The starting design is a 72-residue helical minibinder that lies across the beta strands of small ribosomal subunit protein uS10 from Leishmaniinae. Its second helix makes most of the contacts, while the first settles alongside. Every structure here, and every judgment that binding rises, falls or holds steady, is computed rather than measured.

The target sequence: MDYPKKNQAAPAEGQTVRLTITSRNAKAVESVTSQLLTRARDEKVTIHGPVRLPTRTLKITTRKTPCGNGTNTWDTFELKIYKRIIDLHAPTEQVKKITSFTMESGVDVSITILDR

The starting binder: PSLAELEGDRYIGINVMAAAVARIRGLQRRLREVEGDSRAREETLSEITDYKILFEELRERYLRTLRALAQQ

Folding the sequences together gives this model.
């Protein structure tokens, strides 16, 4: 518990913003997460996280051959999705500034306002 | 015969991408069905995002397959 409360320094406008970083590439998730944390620290924003969410395994099942030669042959494609979240206490404009950089391809950053 | 088996990686055909699109469309329909439940809506939006990421991966693999075939 050190300086989490920039209490009167005014960036705490009562809005909590959650950044959800999602990708199929775990290293890309870590890289983008680190960049976001560095930029948030540079903006002197209160930071919670990063929190690692459970890895999600997506499956697509389809027929193995498009030619229809097999009667009951199925194929399953699996992809693991890695997710991290970072919560920031900052106005939306500052969050947009923090996220305004060229992110690695294949990484999705979602911004959700948690004002509750 | 298929576009598969080019480099020992699992190849991706058009039917796999079509299945991914169908899954996303089903989730988008569900999103309208749960419009009044904000938690279910957020979960559905999250799942749509996940499957869009999967679709982009499938599309990238499909394009690499096509490139490899064109160079043979």
């Amino acid at each position: 518990m050190d300086y989490p409360k920039k209490n009167q320094a005014a960036p705490a406008e009562g809005q909590t913003v959650r950044l959800t970083i999602t990708s199929r590439n775990a290293k890309a998730v870590e890289s983008v997460t680190s960049q976001l944390l560095t930029r948030a620290r540079d903006e002197k924003v209160t930071i919670h996280g990063p929190v690692r969410l459970p890895t999600r395994t997506l499956k697509i099942t389809t027929r193995k051959t498009p030619c229809g030669n097999g009667t009951n042959t199925w194929d399953t494609f699996e992809l693991k999705i890695y997710k991290r979240i970072i919560d920031l206490h900052a106005p939306t404009e500052q969050v947009k500034k923090i996220t305004s950089f060229t992110m690695e391809s294949g990484v999705d950053v979602s911004i959700t306002i948690l004002d509750r | 015969p298929s576009l598969a088996e080019l480099e020992g990686d699992r190849y991706i055909g058009i039917n796999v991408m079509a299945a991914a699109v169908a899954r996303i469309r089903g989730l988008q329909r569900r999103l309208r069905e749960v419009e009044g439940d904000s938690r279910a809506r957020e979960e559905t939006l999250s799942e749509i995002t996940d499957y869009k990421i999967l679709f982009e991966e499938l599309r990238e693999r499909y394009l690499r397959t096509l490139r490899a075939l064109a160079q043979q």

At the center, the binder's L54 sits in a hydrophobic patch formed by the target's L58, I60, F77 and L79. Around it, acidic side chains meet basic ones: binder E47 pairs with target R56, binder D50 with target R56 and K83, and binder E57 with target R24.

Would the binder hold on more firmly with N to Y at position 15 and E to R at position 57? N15 rests on the target's T62 and hydrogen bonds to the backbone of R63, while E57 touches the target's L79 as well as R24. No, the predicted hold is far weaker, and the mutant has no reliable bound pose. An arginine facing target R24 would plausibly turn attraction into repulsion, though the bulky tyrosine may share the blame.

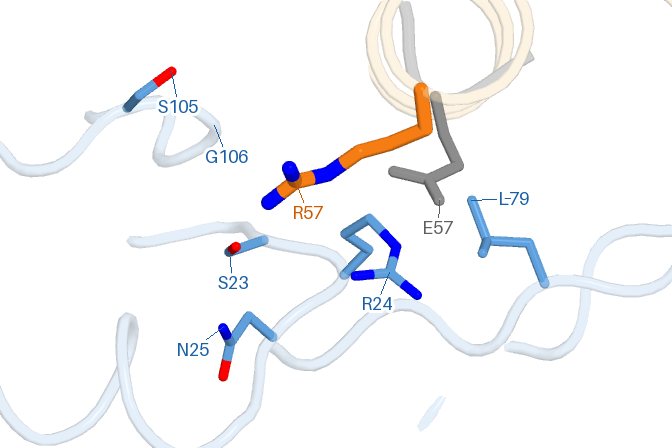
E to R at position 57, laid onto the starting pose near target R24 and L79, with the old side chain in gray, the new one in orange and target residues in blue. Each close-up shows one of several predicted models, with close polar atoms joined by dashes; only those that persist from model to model count as bonds in the text.

How does D to A at position 50 look for binding? Besides forming its salt bridges, D50 lies against the target's L58 and I81. Very poor: computed binding drops sharply, and the binder's placement becomes uncertain. Alanine offers no charge to target R56 and K83, so the likely cost is two neighboring positive groups left without their shared partner.

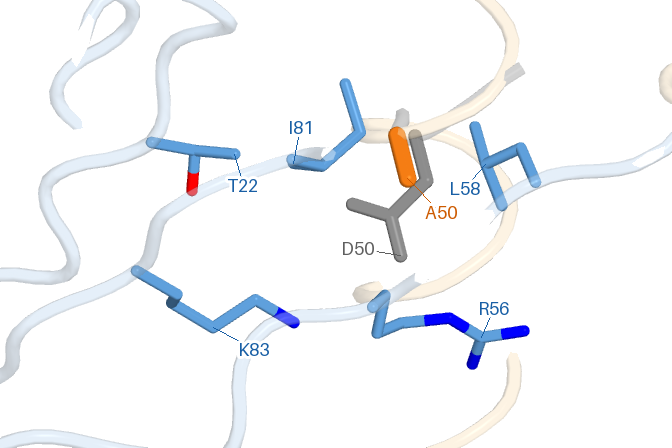
D to A at position 50, with target R56, L58, I81 and K83.

What's the verdict on R to K at position 10, where the arginine has no lasting contact with the target? Indifferent, with no real change in predicted binding. Lysine makes no lasting contact either, and although binder N15 loses its hydrogen bond to target R63, trading one positive side chain for another away from the interface seems to matter little. The change is not kept.

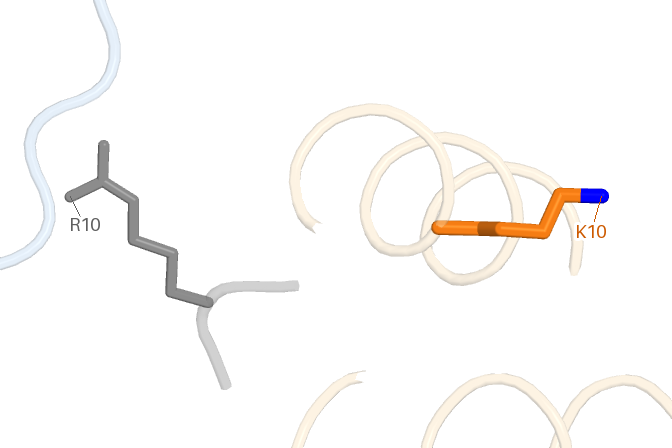
R to K at position 10, with the old binder laid onto the new pose and no target residue close enough to draw.

Would R to H at position 10, together with I to Y at position 53, tighten the grip? R10 is off the interface, but I53 nestles against the target's T22 and I81. No, the modelled grip loosens, and no trustworthy pose emerges. Position 53 is the likelier culprit, since a large aromatic ring may not fit where isoleucine does, but the two effects cannot be separated.

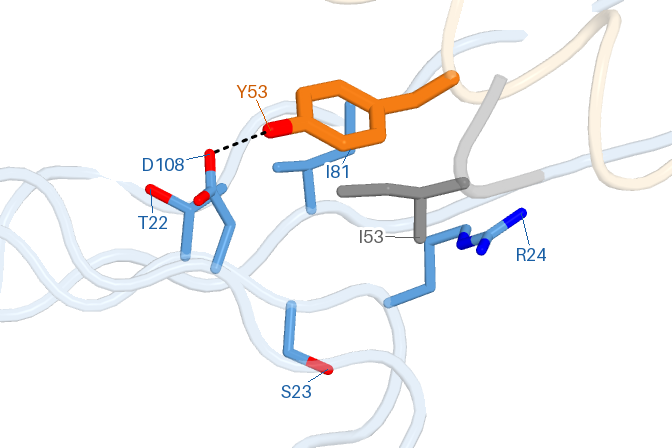
I to Y at position 53, beside target T22, R24 and I81.

How do R to Q at position 10 and L to R at position 54 look? R10 has no steady partner, while L54 touches the target's L58, I60, F77 and L79. Poor, with predicted binding much worse and no dependable pose to inspect. The probable reason is that burying arginine among oily side chains strips water from its charge and gives little in return.

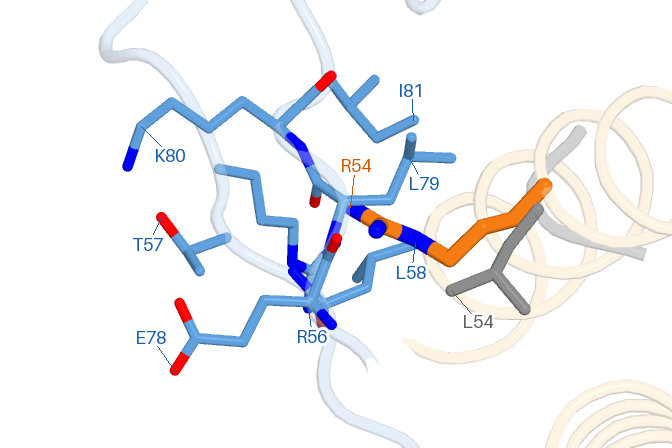
L to R at position 54, laid onto the starting pose near target R56, L58, L79 and I81.

What's the verdict on Y to F at position 51 plus R to H at position 61? Y51 leans on the target's L58 and I60, and R61 on its F77. Unfavorable: binding is expected to weaken, and the pose is uncertain. One change removes a hydroxyl group and the other replaces a long, charged side chain with a compact ring. Either could be responsible.

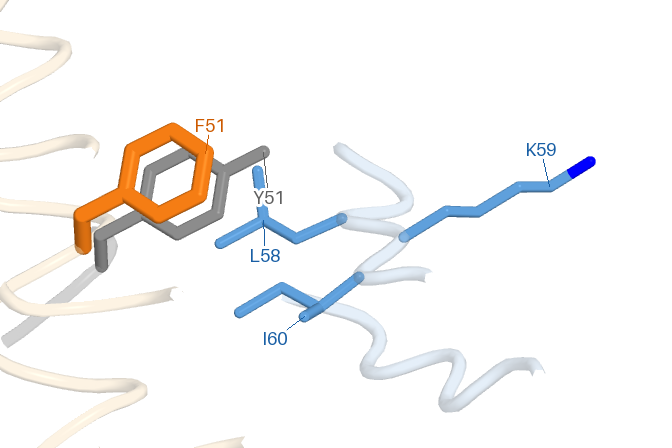
Y to F at position 51, with target L58, K59 and I60.

Would the binder hold more firmly with Y to V at position 51 alone, replacing the ring that lies on target L58 and I60? No, far less firmly in the prediction, which cannot place the mutant with confidence. Valine is hydrophobic too, but it probably falls short of the surface that tyrosine reaches, and its branching close to the backbone suits a helix less well.

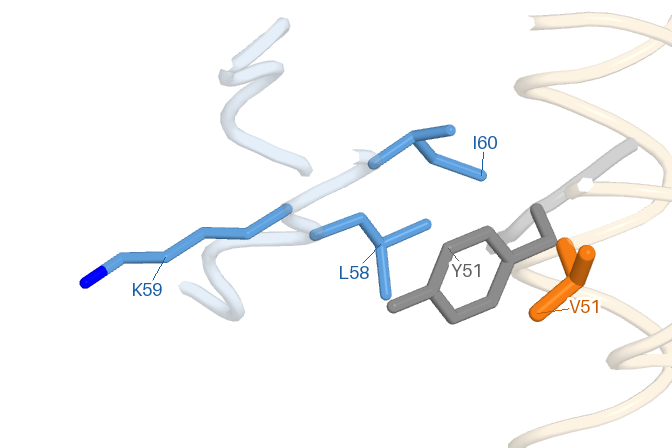
Y to V at position 51, with target L58, K59 and I60.

How do E to A at position 57 and L to A at position 58 look for binding? E57 forms a salt bridge with target R24 and touches L79, and the binder's L58 rests on target F77. Very promising: predicted binding improves greatly. This mutant becomes the best design so far, and both alanines are carried forward.

A57 now touches the target's R24, F77 and L79, and A58 still meets F77. Elsewhere, binder E60 takes over the salt bridge to target R24, binder I53 also reaches R24, and binder A19 meets target I60. Some contacts go, including those of binder D50 with target L58 and binder R61 with target F77, along with N15's hydrogen bond to target R63. Smaller side chains may let the helices seat more snugly, though neither alanine can be credited alone.

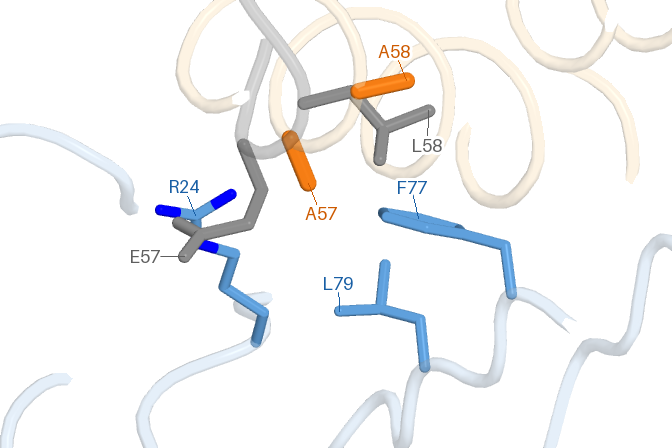
E to A at position 57 and L to A at position 58, facing target R24, F77 and L79.

What's the verdict on S to Q at position 46, where serine hydrogen bonds to the target's K83? Indifferent: computed binding is about level with the best design so far, so the serine stays. Glutamine only grazes target T20 and K83, which suggests that the hydrogen bond is worth little or that these light contacts make up for it.

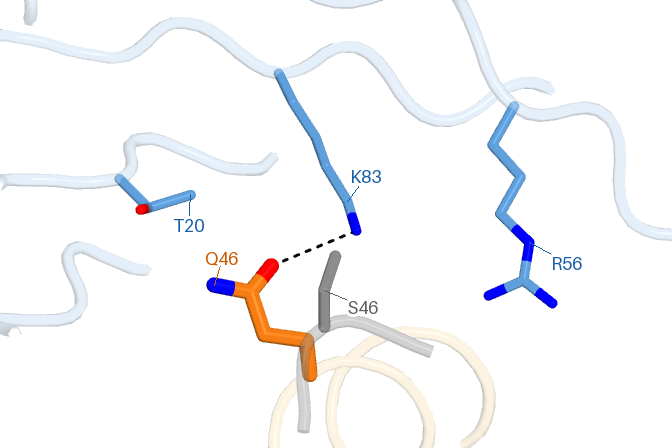
S to Q at position 46, near target T20, R56 and K83.

Would E to D at position 7 and Y to E at position 11 give a firmer hold? E7 just brushes the target's C67, and Y11 lies on T65 and P66 in the same loop. No, the predicted hold is about as firm as before, and neither change is kept. Neither new residue stays in contact with the target, so the tyrosine's contact with the loop appears dispensable in this design.

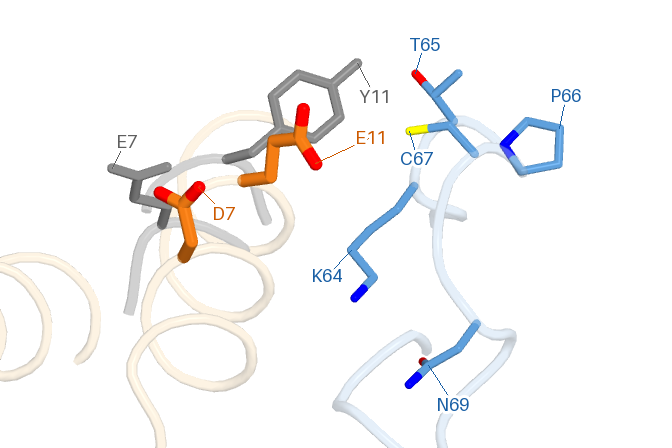
Y to E at position 11 and E to D at position 7, by target K64, T65, P66 and C67.

How do S to W at position 46 and E to D at position 47 look? S46 has its hydrogen bond to target K83, and E47 by now only skims target R56. Promising: modelled binding improves, and both changes join the best design so far.

W46 spreads across the target's T20, L53, K83 and I85, D47 forms a salt bridge with target R56, and binder E42 gains one with target R18. The broad ring probably covers surface that serine and glutamine leave exposed, while the shorter acid may present its charge at a better distance. How the gain divides between them is unknown.

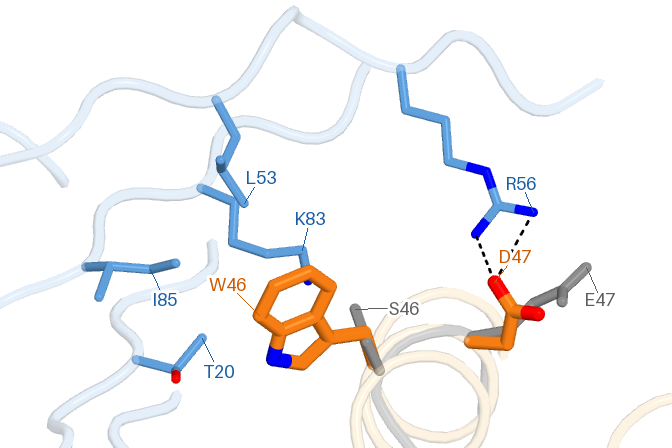
S to W at position 46 and E to D at position 47, with target T20, L53, R56, K83 and I85.

What's the verdict on Y to F at position 11 combined with D to A at position 50? Y11 sits on target T65 and P66, while D50 bridges target R56 and K83 and touches I81. Strongly unfavorable, with much weaker binding predicted. F11 makes only glancing contact with target K64 and T65. A50 touches target L58 but has no salt bridges, and binder W46 leaves target T20, L53 and I85 for T22. Since the same alanine is so costly alone in the starting design, it probably accounts for most of the loss.

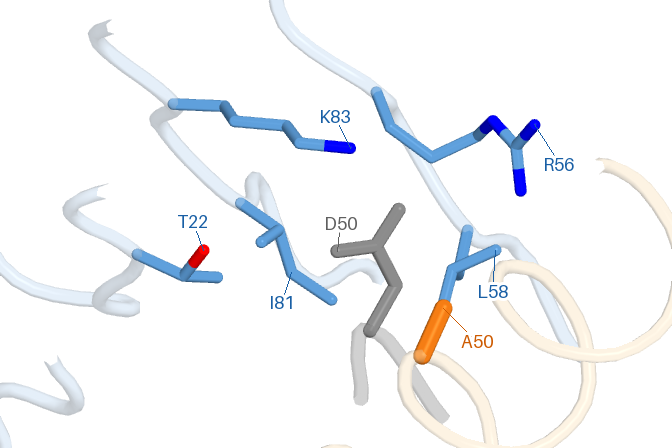
D to A at position 50, among target T22, R56, L58, I81 and K83.

Would the binder cling more tightly with E to S at position 7 and I to V at position 53? E7 has no stable contact here, and I53 fits against the target's T22, R24 and I81. No, computed binding is far weaker. V53 keeps those neighbors and adds target S23, while binder W46 loses target T20, so the contacts hardly explain so large a drop. Valine, one carbon smaller, may simply fill the space less well.

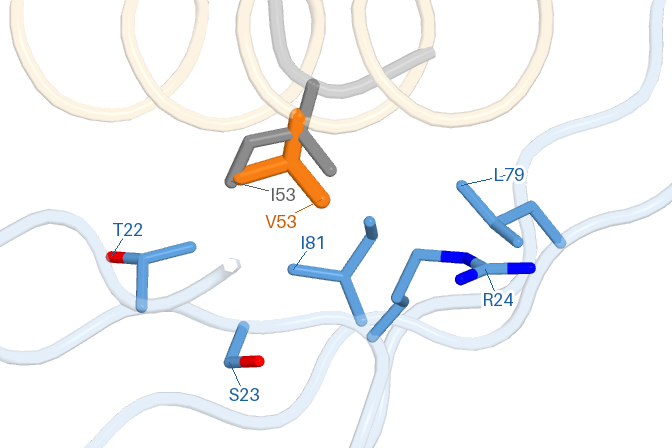
I to V at position 53, with target T22, S23, R24 and I81.

How does D to A at position 47 look alongside I to V at position 53? D47 pairs with target R56, and I53 again starts against target T22, R24 and I81. Poor, as predicted binding deteriorates badly. A47 loses touch with the target, and V53 meets its S23, R24 and I81 but not T22. Binder T49 also lets go of target T22, and binder D50 of target I81. New hydrogen bonds from W46 to target T20 and from T49 to target K83 apparently do not compensate. The valine shared with the previous mutant is a natural suspect, and the missing salt bridge may add to the damage.

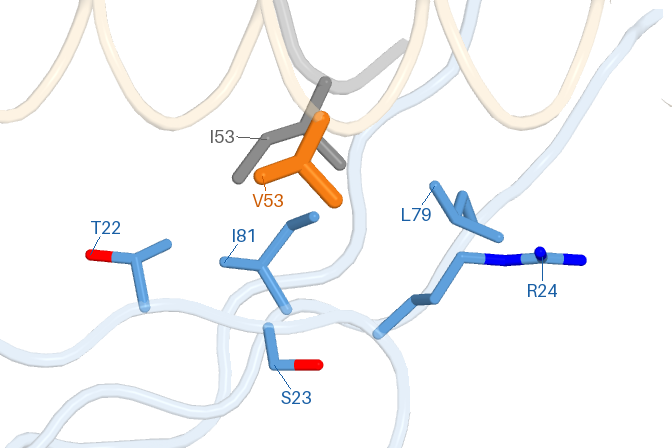
I to V at position 53, near target T22, S23, R24, L79 and I81.

What's the verdict on E to L at position 7, where the glutamate has no regular target partner? Indifferent: expected binding hardly moves, and the change is set aside. Leucine finds no partner either, presumably because the position lies too far out. Meanwhile binder D9 pairs with target K64, and binder R61 replaces A58 against target F77, to no clear net effect.

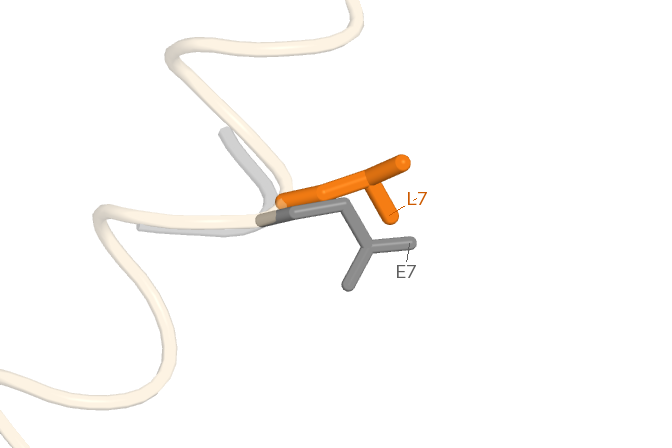
E to L at position 7, with no target residue near enough to show.

Would E to D at position 42 and A to D at position 57 strengthen the hold? E42 pairs with target R18, and A57 sits against target R24, F77 and L79. No, the modelled hold weakens. D42 loses its salt bridge and merely brushes target T112. D57 gains a salt bridge to target R24 and keeps L79, but gives up F77, which binder R61 now touches. The shorter acid at 42 may lack reach, and a charge at 57 may sit badly beside the hydrophobic patch even with a partner available.

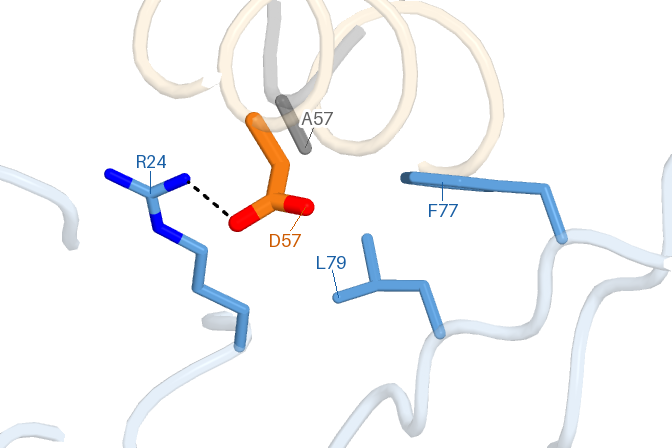
A to D at position 57, facing target R24, F77 and L79.

How do D to Y at position 50 and A to K at position 57 look? D50 engages the target's R56, K83 and I81, and A57 its R24, F77 and L79. Very poor: predicted binding falls steeply, leaving no credible pose. Both changes plausibly work against this basic surface, since one removes a well-paired negative charge and the other puts a positive charge near target R24.

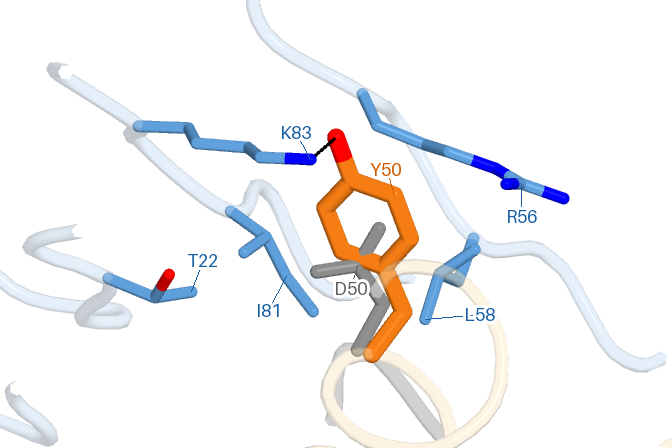
D to Y at position 50, with target R56, L58, I81 and K83.

What's the verdict on I to F at position 12, where the isoleucine now touches the target's K64 and D75? Favorable: computed binding is stronger, and the change is kept. F12 retains those contacts and extends to target T62, T76 and F77. Binder D9 pairs with target K64, Y11 reaches target R63 and R61 meets target F77, although N15 loses a hydrogen bond to target T62. As the only change, the phenylalanine earns the credit, probably because its flat ring covers more of this surface.

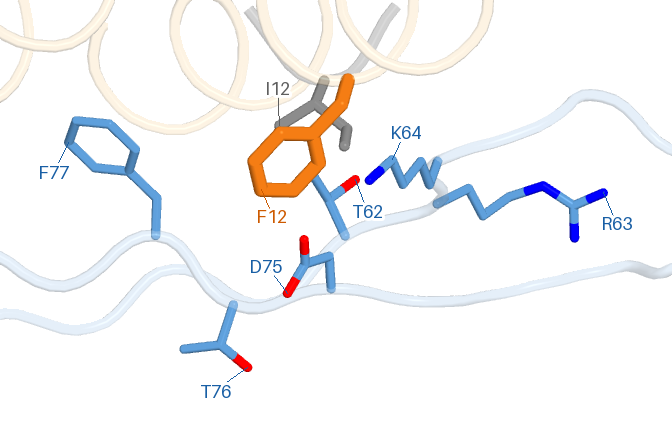
I to F at position 12, with target T62, K64, D75, T76 and F77.

That mutant is the best design overall, with a confidently modelled interface and far better predicted binding than the start. It differs from the starting binder by F12, W46, D47, A57 and A58.

Its sequence: PSLAELEGDRYFGINVMAAAVARIRGLQRRLREVEGDSRAREETLWDITDYKILFEAARERYLRTLRALAQQ

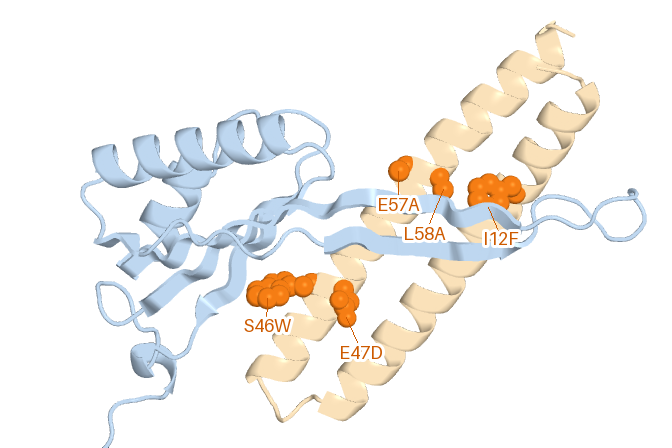
The whole final complex, with the target in pale blue, the binder in pale orange and the side chains that differ from the start as orange spheres.

For this target, the predictions favor a hydrophobic center bordered by acidic side chains. In the binder, that center means leucine at 54, isoleucine at 53 and tyrosine at 51, with small residues at 57 and 58, which were tested as an alanine pair. Large aromatics suit the flanks: phenylalanine at 12 and, in company with aspartate at 47, tryptophan at 46. Among the charges, the evidence is clearest for aspartate at 50, between target R56 and K83. Binder D9, E42, D47 and E60 complete the border, pairing with target K64, R18, R56 and R24 respectively. Positions 7, 10 and 11 each accept some substitution with little predicted effect.

The predictions argue against removing the acid at 50 or shrinking 51 to valine. Less directly, because those changes came in pairs, they also discourage resizing 53, burying a charge at 54, and placing a charge of either sign at 57.